A nanobody against an SMI1/KNR4 family protein from Nocardiopsaceae

Target sequence: MNGSGTAPGNPGPATPGEWRAYLHDYGDLYLRTANEYQLPFVTEEQHSTRWMGREPATEEALTAAEHRLGLRLPPSLRAFFLTSDGWLGVGGWVERIHSCAELRLLRDTDHGAHLIELYGESVEEDPEPVRLFENALEIAVGEDLWLLDPTKAGPNGEWPAHLFEVKYGEFEEFTDFTALMDDSRTTMEGRLDP

Starting nanobody: QVQLVESGGGLVQPGGSLRLSCAASRSISGIGVVGWYRQAPGKERESVASHFLFGDTEYADSVKGRFTISRDNAKNTVYLQMNSLKPEDTAVYYCTTAKGRRSPISWGQGTQVTVSS

Modelled complex:
């Protein structure tokens, strides 16, 4: 069962069951590709189960998070949380995906407020970064951030996802949360062959 | 697209200093990272110094405390101040830019630095 990822043109996981299979394969890939800085933090249970996540969020916890945020989360992200309430072994330069209780709008974080201030100095030249930072949901953190943009929700309820390379000031946009997860798999897969 | 031209290399005695300059053909304002790599004979290219968009810098352990990278957006120029030079600093030094971590690196043609008595 090696390297099962979403092929181009195939729909990603939708149901919690599909997400469970996806995340099990994801965790296995993470463990096979973890570097010397990641491996010491992998627990014995994570090694034996190949699961880098947590217990599923309850529907009540997820609804409470949506109420607190004033947002209805995308179907893919809801299904993810109902499968695993966060994720601790993420590819690329992101270290973890928040639990639903940890979810915050970027603007409500200290570093988000700082980013808005910095980019506000150039808003007349390019207003898009400030617009994104003021509205985005921060779903994953590390050296880089994963942001979802609820202001541009599509007809299926999915939101564009952004990888933000903080040090570089560089964005990369993806169609939704699942596409960003797939990109992080591609990063890990790159470590398997030099 | 962007052309990078290094200058300031040459022959210097151990303990000496050099300042490398890199002129860019296009604005480096807003460029995510500018930097310097070097390649000694028979070795792979290695990153020496990086200057990120908002002023953070990173240095190879072998040059930390001796080298300083800076950028002058008004002059469209990247600098590497190299102090306390050692024979092991002998290499061709390349100026680089990249929009982001995952973007292609633009390379200059390189300038030779030789540290020898």
């Amino acid at each position: 069962m090696n390297g099962s990822g979403t092929a181009p043109g195939n729909p990603g996981p939708a149901t919690p069951g599909e997400w469970r299979a996806y995340l099990h394969d994801y965790g296995d890939l993470y463990l096979r590709t973890a570097n010397e800085y990641q491996l010491p933090f992998v627990t014995e249970e994570q090694h034996s189960t190949r699961w880098m996540g947590r217990e599923p969020a309850t529907e009540e916890a997820l609804t409470a998070a949506e109420h607190r945020l004033g947002l209805r989360l995308p179907p893919s992200l809801r299904a993810f949380f109902l499968t695993s309430d966060g994720w601790l072994g993420v590819g690329g330069w992101v270290e973890r995906i928040h639990s639903c209780a940890e979810l915050r709008l970027l603007r409500d974080t200290d570093h988000g407020a700082h980013l808005i201030e910095l980019y506000g100095e150039s808003v007349e030249e390019d207003p898009e970064p400030v617009r994104l930072f003021e509205n985005a949901l921060e779903i994953a953190v590390g050296e880089d951030l994963w942001l979802l943009d609820p202001t541009k929700a599509g007809p299926n309820g999915e939101w564009p996802a952004h990888l933000f390379e903080v040090k570089y000031g560089e964005f990369e946009e993806f169609t939704d949360f699942t596409a960003l997860m797939d990109d992080s798999r591609t990063t890990m897969e790159g470590r398997l062959d030099p | 697209q962007v052309q990078l031209v290094e200058s300031g290399g040459g022959l210097v005695q151990p303990g000496g200093s050099l300042r490398l300059s890199c002129a860019a053909s296009r604005s480096i304002s807003g460029i995510g990272v500018v930097g310097w790599y070097r390649q000694a004979p028979g070795k792979e290219r290695e990153s020496v110094a990086s200057h990120f968009l908002f002023g953070d810098t990173e240095y190879a352990d072998s040059v930390k405390g001796r080298f300083t990278i800076s950028r002058d957006n008004a002059k469209n120029t990247v600098y590497l101040q190299m102090n306390s030079l050692k024979p092991e600093d002998t290499a061709v030094y390349y100026c680089t830019t990249a929009k982001g971590r995952r973007s292609p690196i633009s390379w200059g043609q390189g300038t030779q630095v030789t540290v020898s008595s």

The site combined target helix residues, including K167 and Y168, with a largely acidic surface: E143 and D144 in a loop, E165, E170 and E172 in strands, and D183 in a helix. The starting binder met K167 and Y168 mainly through CDR1 and CDR2, and the acids through CDR3. Residues are numbered sequentially along each chain, not by an antibody scheme.

Every structure and binding outcome here was predicted, and none was measured. Each round mutated the best design so far, called the template, and was compared with it.

Round 1 made G100->P in the binder's CDR3, and the modelled interface deteriorated sharply. The glycine had only grazed target E165, Y168 and E170, yet the variant had no reliable pose. Proline may have ruled out a backbone shape that the loop needed.

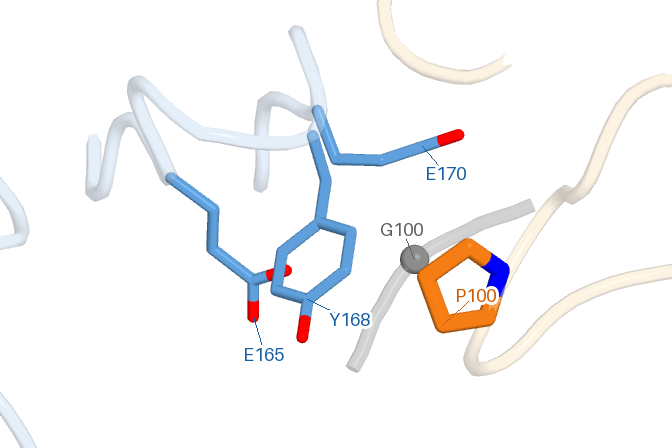
G100->P near target E165, Y168 and E170, with the old side chain gray, the new one orange and target residues blue. Only one of the repeated predictions is pictured each time, with dashes for its possible hydrogen bonds; the text counts only contacts that most of the models share.

Round 2 tried R101->V in CDR3, which also brought a large deterioration. The arginine had packed against target W93 and Y168, formed salt bridges with E143, D144 and E165, and hydrogen-bonded to E165 through its backbone. Valine had neither its reach nor its charge, and no dependable pose emerged.

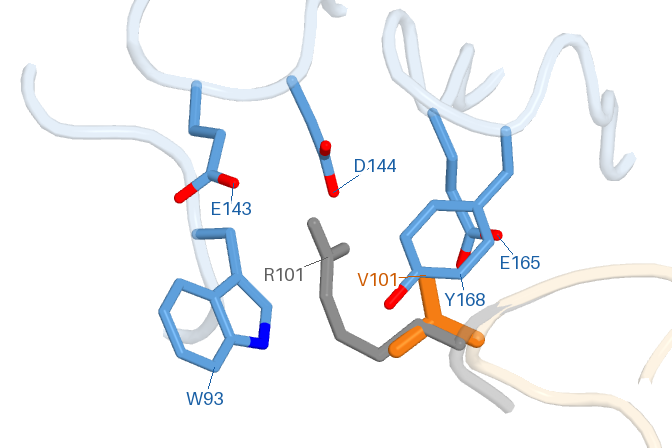
R101->V laid onto the earlier pose, with target W93, E143, D144, E165 and Y168.

With R101->F in round 3, the modelled interface again deteriorated severely. The binder could not be placed with confidence. A ring might have suited target W93 and Y168, but it offered no charge to the acids beside them.

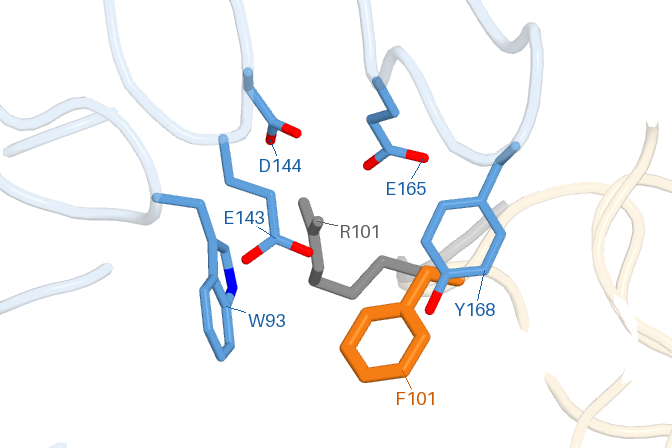
R101->F laid onto the earlier pose, with target W93, E143, D144, E165 and Y168.

Round 4 introduced V33->A in CDR1, and the modelled interface improved. Alanine still packed against target Y168, while binder L53 gained a backbone-to-backbone hydrogen bond with target K167. The smaller side chain perhaps let CDR2 settle closer. This design became the template.

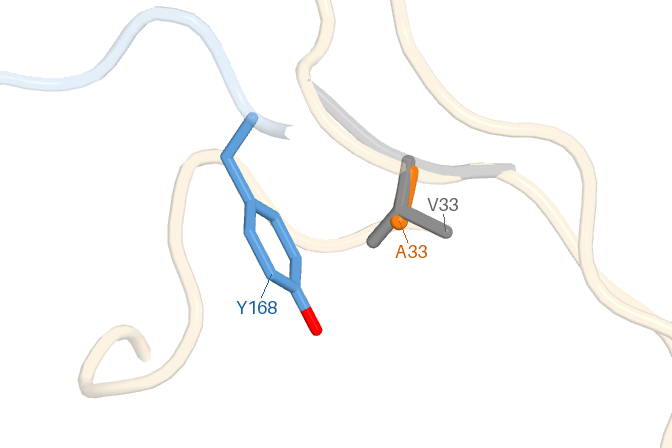
V33->A beside target Y168.

Round 5 paired F52->L in CDR2 with R101->Y, and the modelled interface deteriorated badly. The pair removed the ring lying against target K167 and Y168 and the charge facing E143 and D144, leaving no credible pose. The loss could not be divided between the mutations.

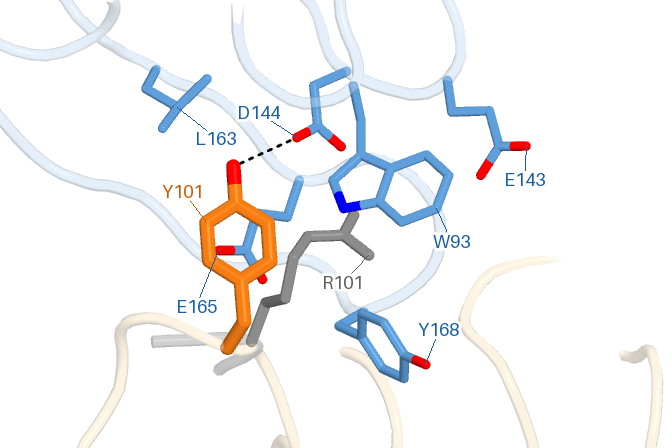
R101->Y with target W93, E143, D144, L163, E165 and Y168.

In round 6, R101->M caused another steep deterioration, with no trustworthy pose. Methionine is long and flexible like arginine but cannot form salt bridges with target E143 and D144, which suggested that length alone was insufficient.

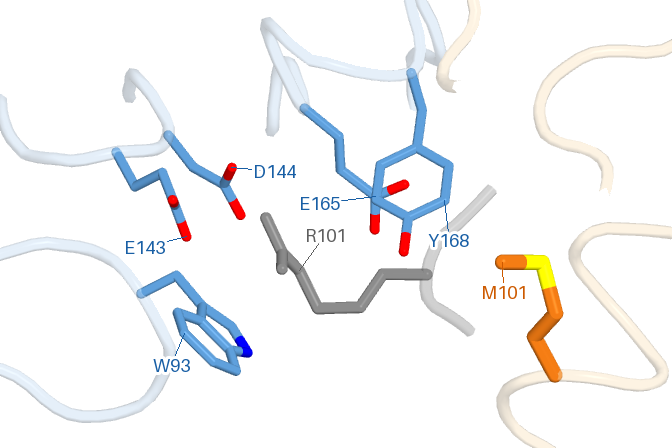
R101->M laid onto the earlier pose, with target W93, E143, D144, E165 and Y168.

Round 7 combined L53->P and E58->Q in CDR2; the modelled interface deteriorated greatly. Binder L53 had packed against target Y168 and bonded to the K167 backbone, while E58 had formed a salt bridge with K167 despite lying near the like-charged E143. Proline lacks a backbone NH and glutamine lacks the charge, so either might explain why the pose became uncertain.

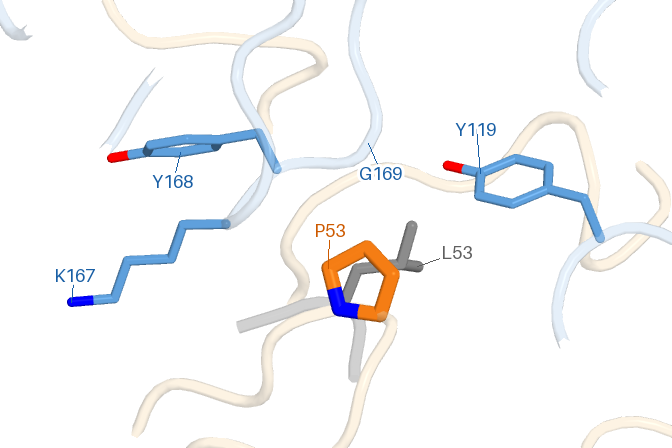
L53->P with target Y119, K167, Y168 and G169.

Round 8 tested D56->I in CDR2 and left the modelled interface essentially unchanged. Isoleucine packed against target K167, which aspartate had scarcely reached, but binder R101 now lay close to that same positive residue. The effects may have cancelled, and the template kept D56.

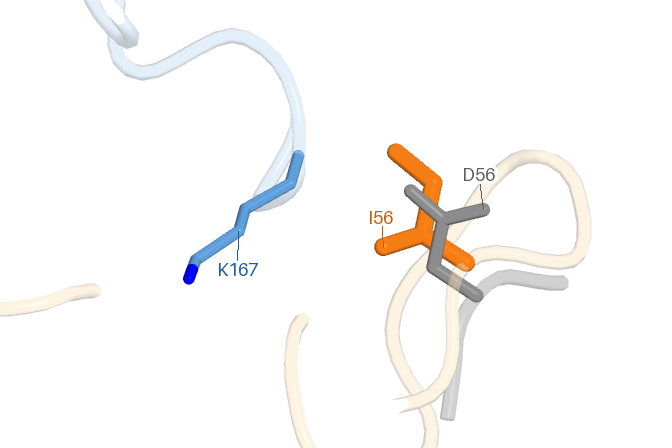
D56->I beside target K167.

After F54->N in round 9, also in CDR2, the modelled interface improved. Phenylalanine had rested against target L118 and Y119. Asparagine instead packed against K167 and added another backbone-to-backbone hydrogen bond with it. Shedding the bulky ring plausibly freed the loop to pair with the target backbone, and N54 joined the template.

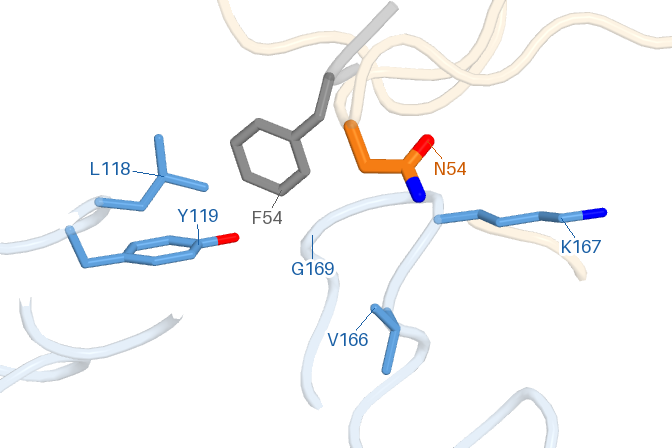
F54->N with target L118, Y119, V166, K167 and G169.

Round 10 made F52->I and E58->F together, and the modelled interface deteriorated drastically. No convincing pose remained. Both the aromatic packing on target K167 and Y168 and the acid paired with K167 had been removed, so neither mutation could be singled out.

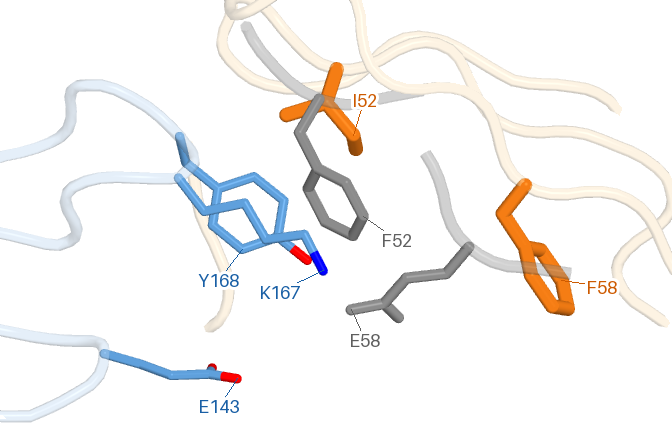
F52->I and E58->F with target E143, K167 and Y168.

Round 11 brought R102->M in CDR3, and the modelled interface deteriorated. Arginine had formed salt bridges with target E172 and D183, whereas methionine held no lasting contact. Positive charge seemed to be what tied this position to the target.

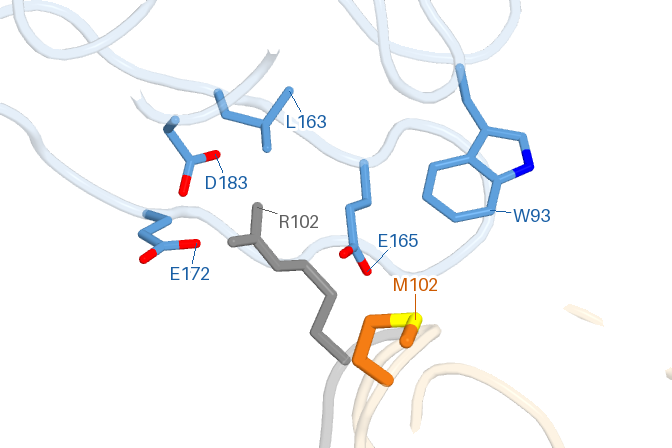
R102->M with target W93, L163, E165, E172 and D183.

In round 12, L53->R and R102->K together improved the modelled interface. Binder R53 kept the backbone bond to target K167 and the packing on Y168, and added a hydrogen bond to the G169 backbone. Binder K102 preserved both salt bridges and also packed against target E172. Meanwhile, binder R101 traded its salt bridge with target E165 for packing. Neither mutation was tested alone, and both entered the template.

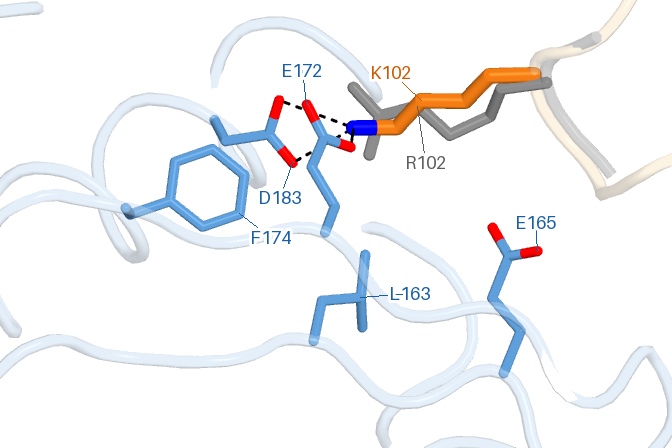
R102->K with target L163, E165, E172, F174 and D183.

Round 13 tried F52->Q, and the modelled interface deteriorated heavily. Glutamine still touched target K167 but no longer Y168. Binder N54 lost its hold on K167, and R53 exchanged its bond to target G169 for packing on G169 and Y119. The ring had apparently helped position the neighbouring CDR2 residues.

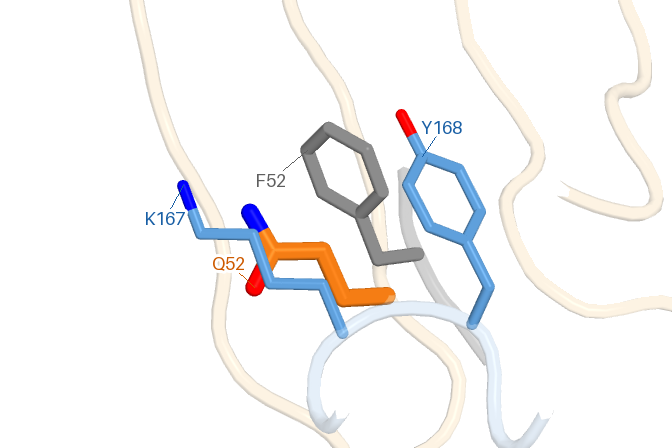
F52->Q with target K167 and Y168.

With K102->Q in round 14, the modelled interface deteriorated. Glutamine made no stable contact where lysine had paired with target E172 and D183, so polarity seemed no substitute for charge. Binder R101 regained its salt bridge with target E165 but lost its backbone bond there, and binder R53 lost its bond to G169.

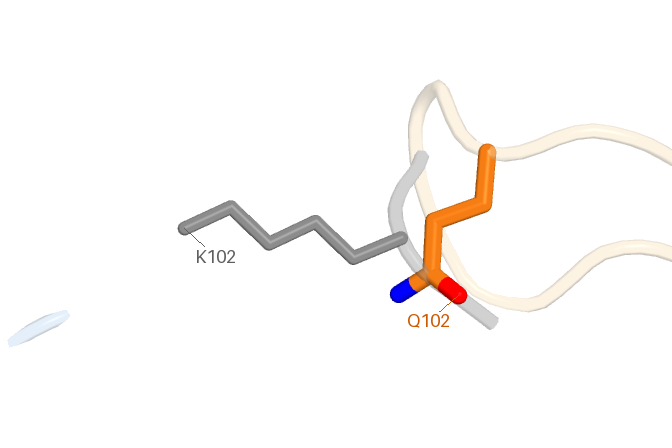
K102->Q with the old binder laid onto the new pose and no target residue close enough to draw.

Round 15 made R53->Q, and the modelled interface held about level. Glutamine kept the backbone bond to target K167 and the packing on Y168, losing only the bond to G169. That bond and the positive charge therefore looked dispensable, though the template retained R53.

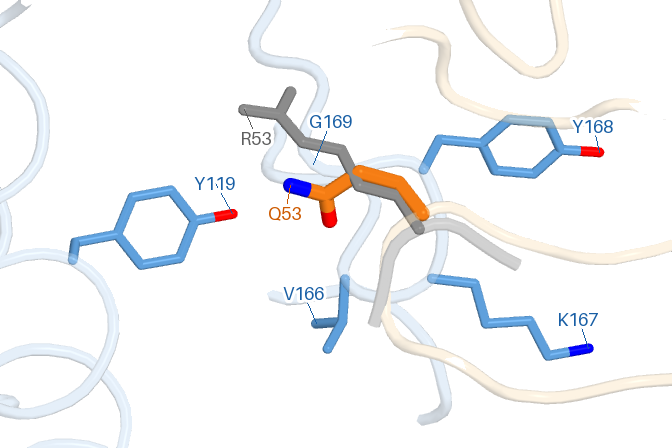
R53->Q with target Y119, V166, K167, Y168 and G169.

R101->G in round 16 produced a large deterioration of the modelled interface. Glycine only brushed target Y168, the salt bridges with E143 and D144 vanished, and the pose shifted. Binder A33 came off target Y168 and K102 stopped packing on E172. A new hydrogen bond from binder S29 to target E125 did not compensate, consistent with R101 anchoring the whole arrangement.

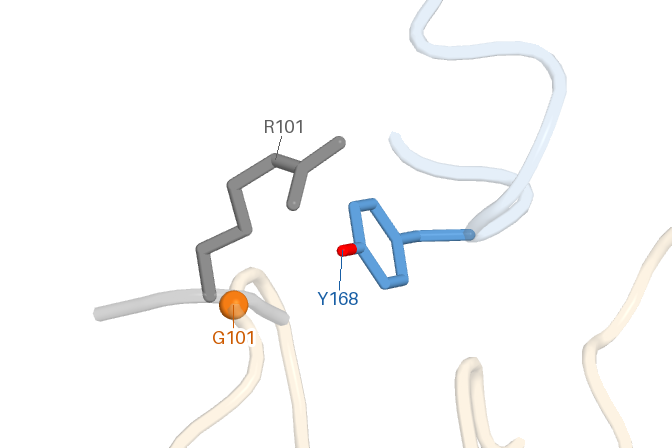
R101->G near target Y168, with the old binder laid onto the new pose.

Round 17 tested F52->M, and the modelled interface deteriorated, though less than with glutamine. Methionine packed against target K167 and Y168 just as phenylalanine had, so the contacts did not explain the loss. A rigid, flat ring may simply have fitted better.

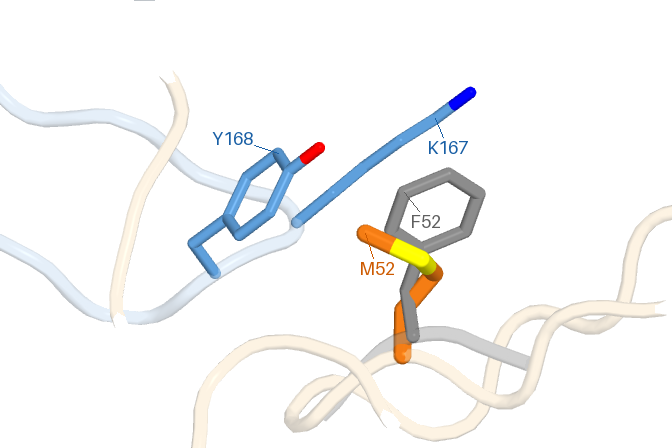
F52->M with target K167 and Y168.

The best design overall came from round 12 and carried V33->A, L53->R, F54->N and R102->K. Its modelled interface was far better than the starting one, although the prediction was only moderately confident.

Final nanobody: QVQLVESGGGLVQPGGSLRLSCAASRSISGIGAVGWYRQAPGKERESVASHFRNGDTEYADSVKGRFTISRDNAKNTVYLQMNSLKPEDTAVYYCTTAKGRKSPISWGQGTQVTVSS

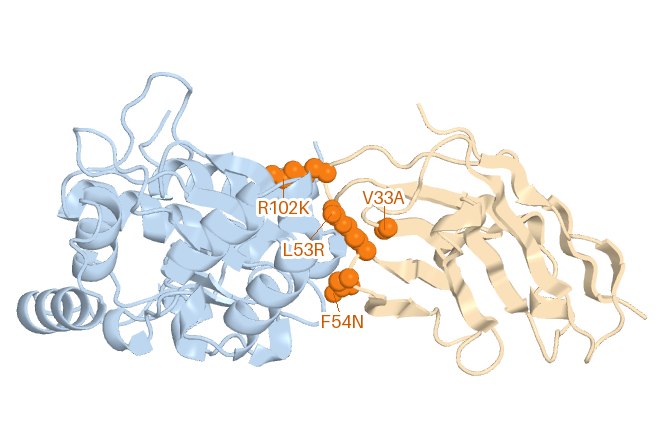
The whole final complex, with the target pale blue, the binder pale orange and the side chains that differ from the start as orange spheres.

Against the target's acidic surface, the predictions favored a positively charged CDR3. Binder position 101 wanted arginine, lying against target W93 and Y168 and reaching E143 and D144. Every replacement tried there was uncharged, and each was far worse. Position 102 wanted lysine or arginine for target E172 and D183, and binder K99 supplied a further, untested salt bridge with E170.

Around target K167 and Y168, the predictions favored phenylalanine at binder position 52, a small alanine at 33, and asparagine over a bulky ring at 54, with the backbones of 53 and 54 bonded to that of K167. Position 53 accepted arginine or glutamine about equally. Binder E58 paired with target K167 and seemed worth keeping, although it was never mutated alone. The changes to avoid were neutralizing 101 or 102, removing the ring at 52, and placing proline at 100 or, less certainly, at 53.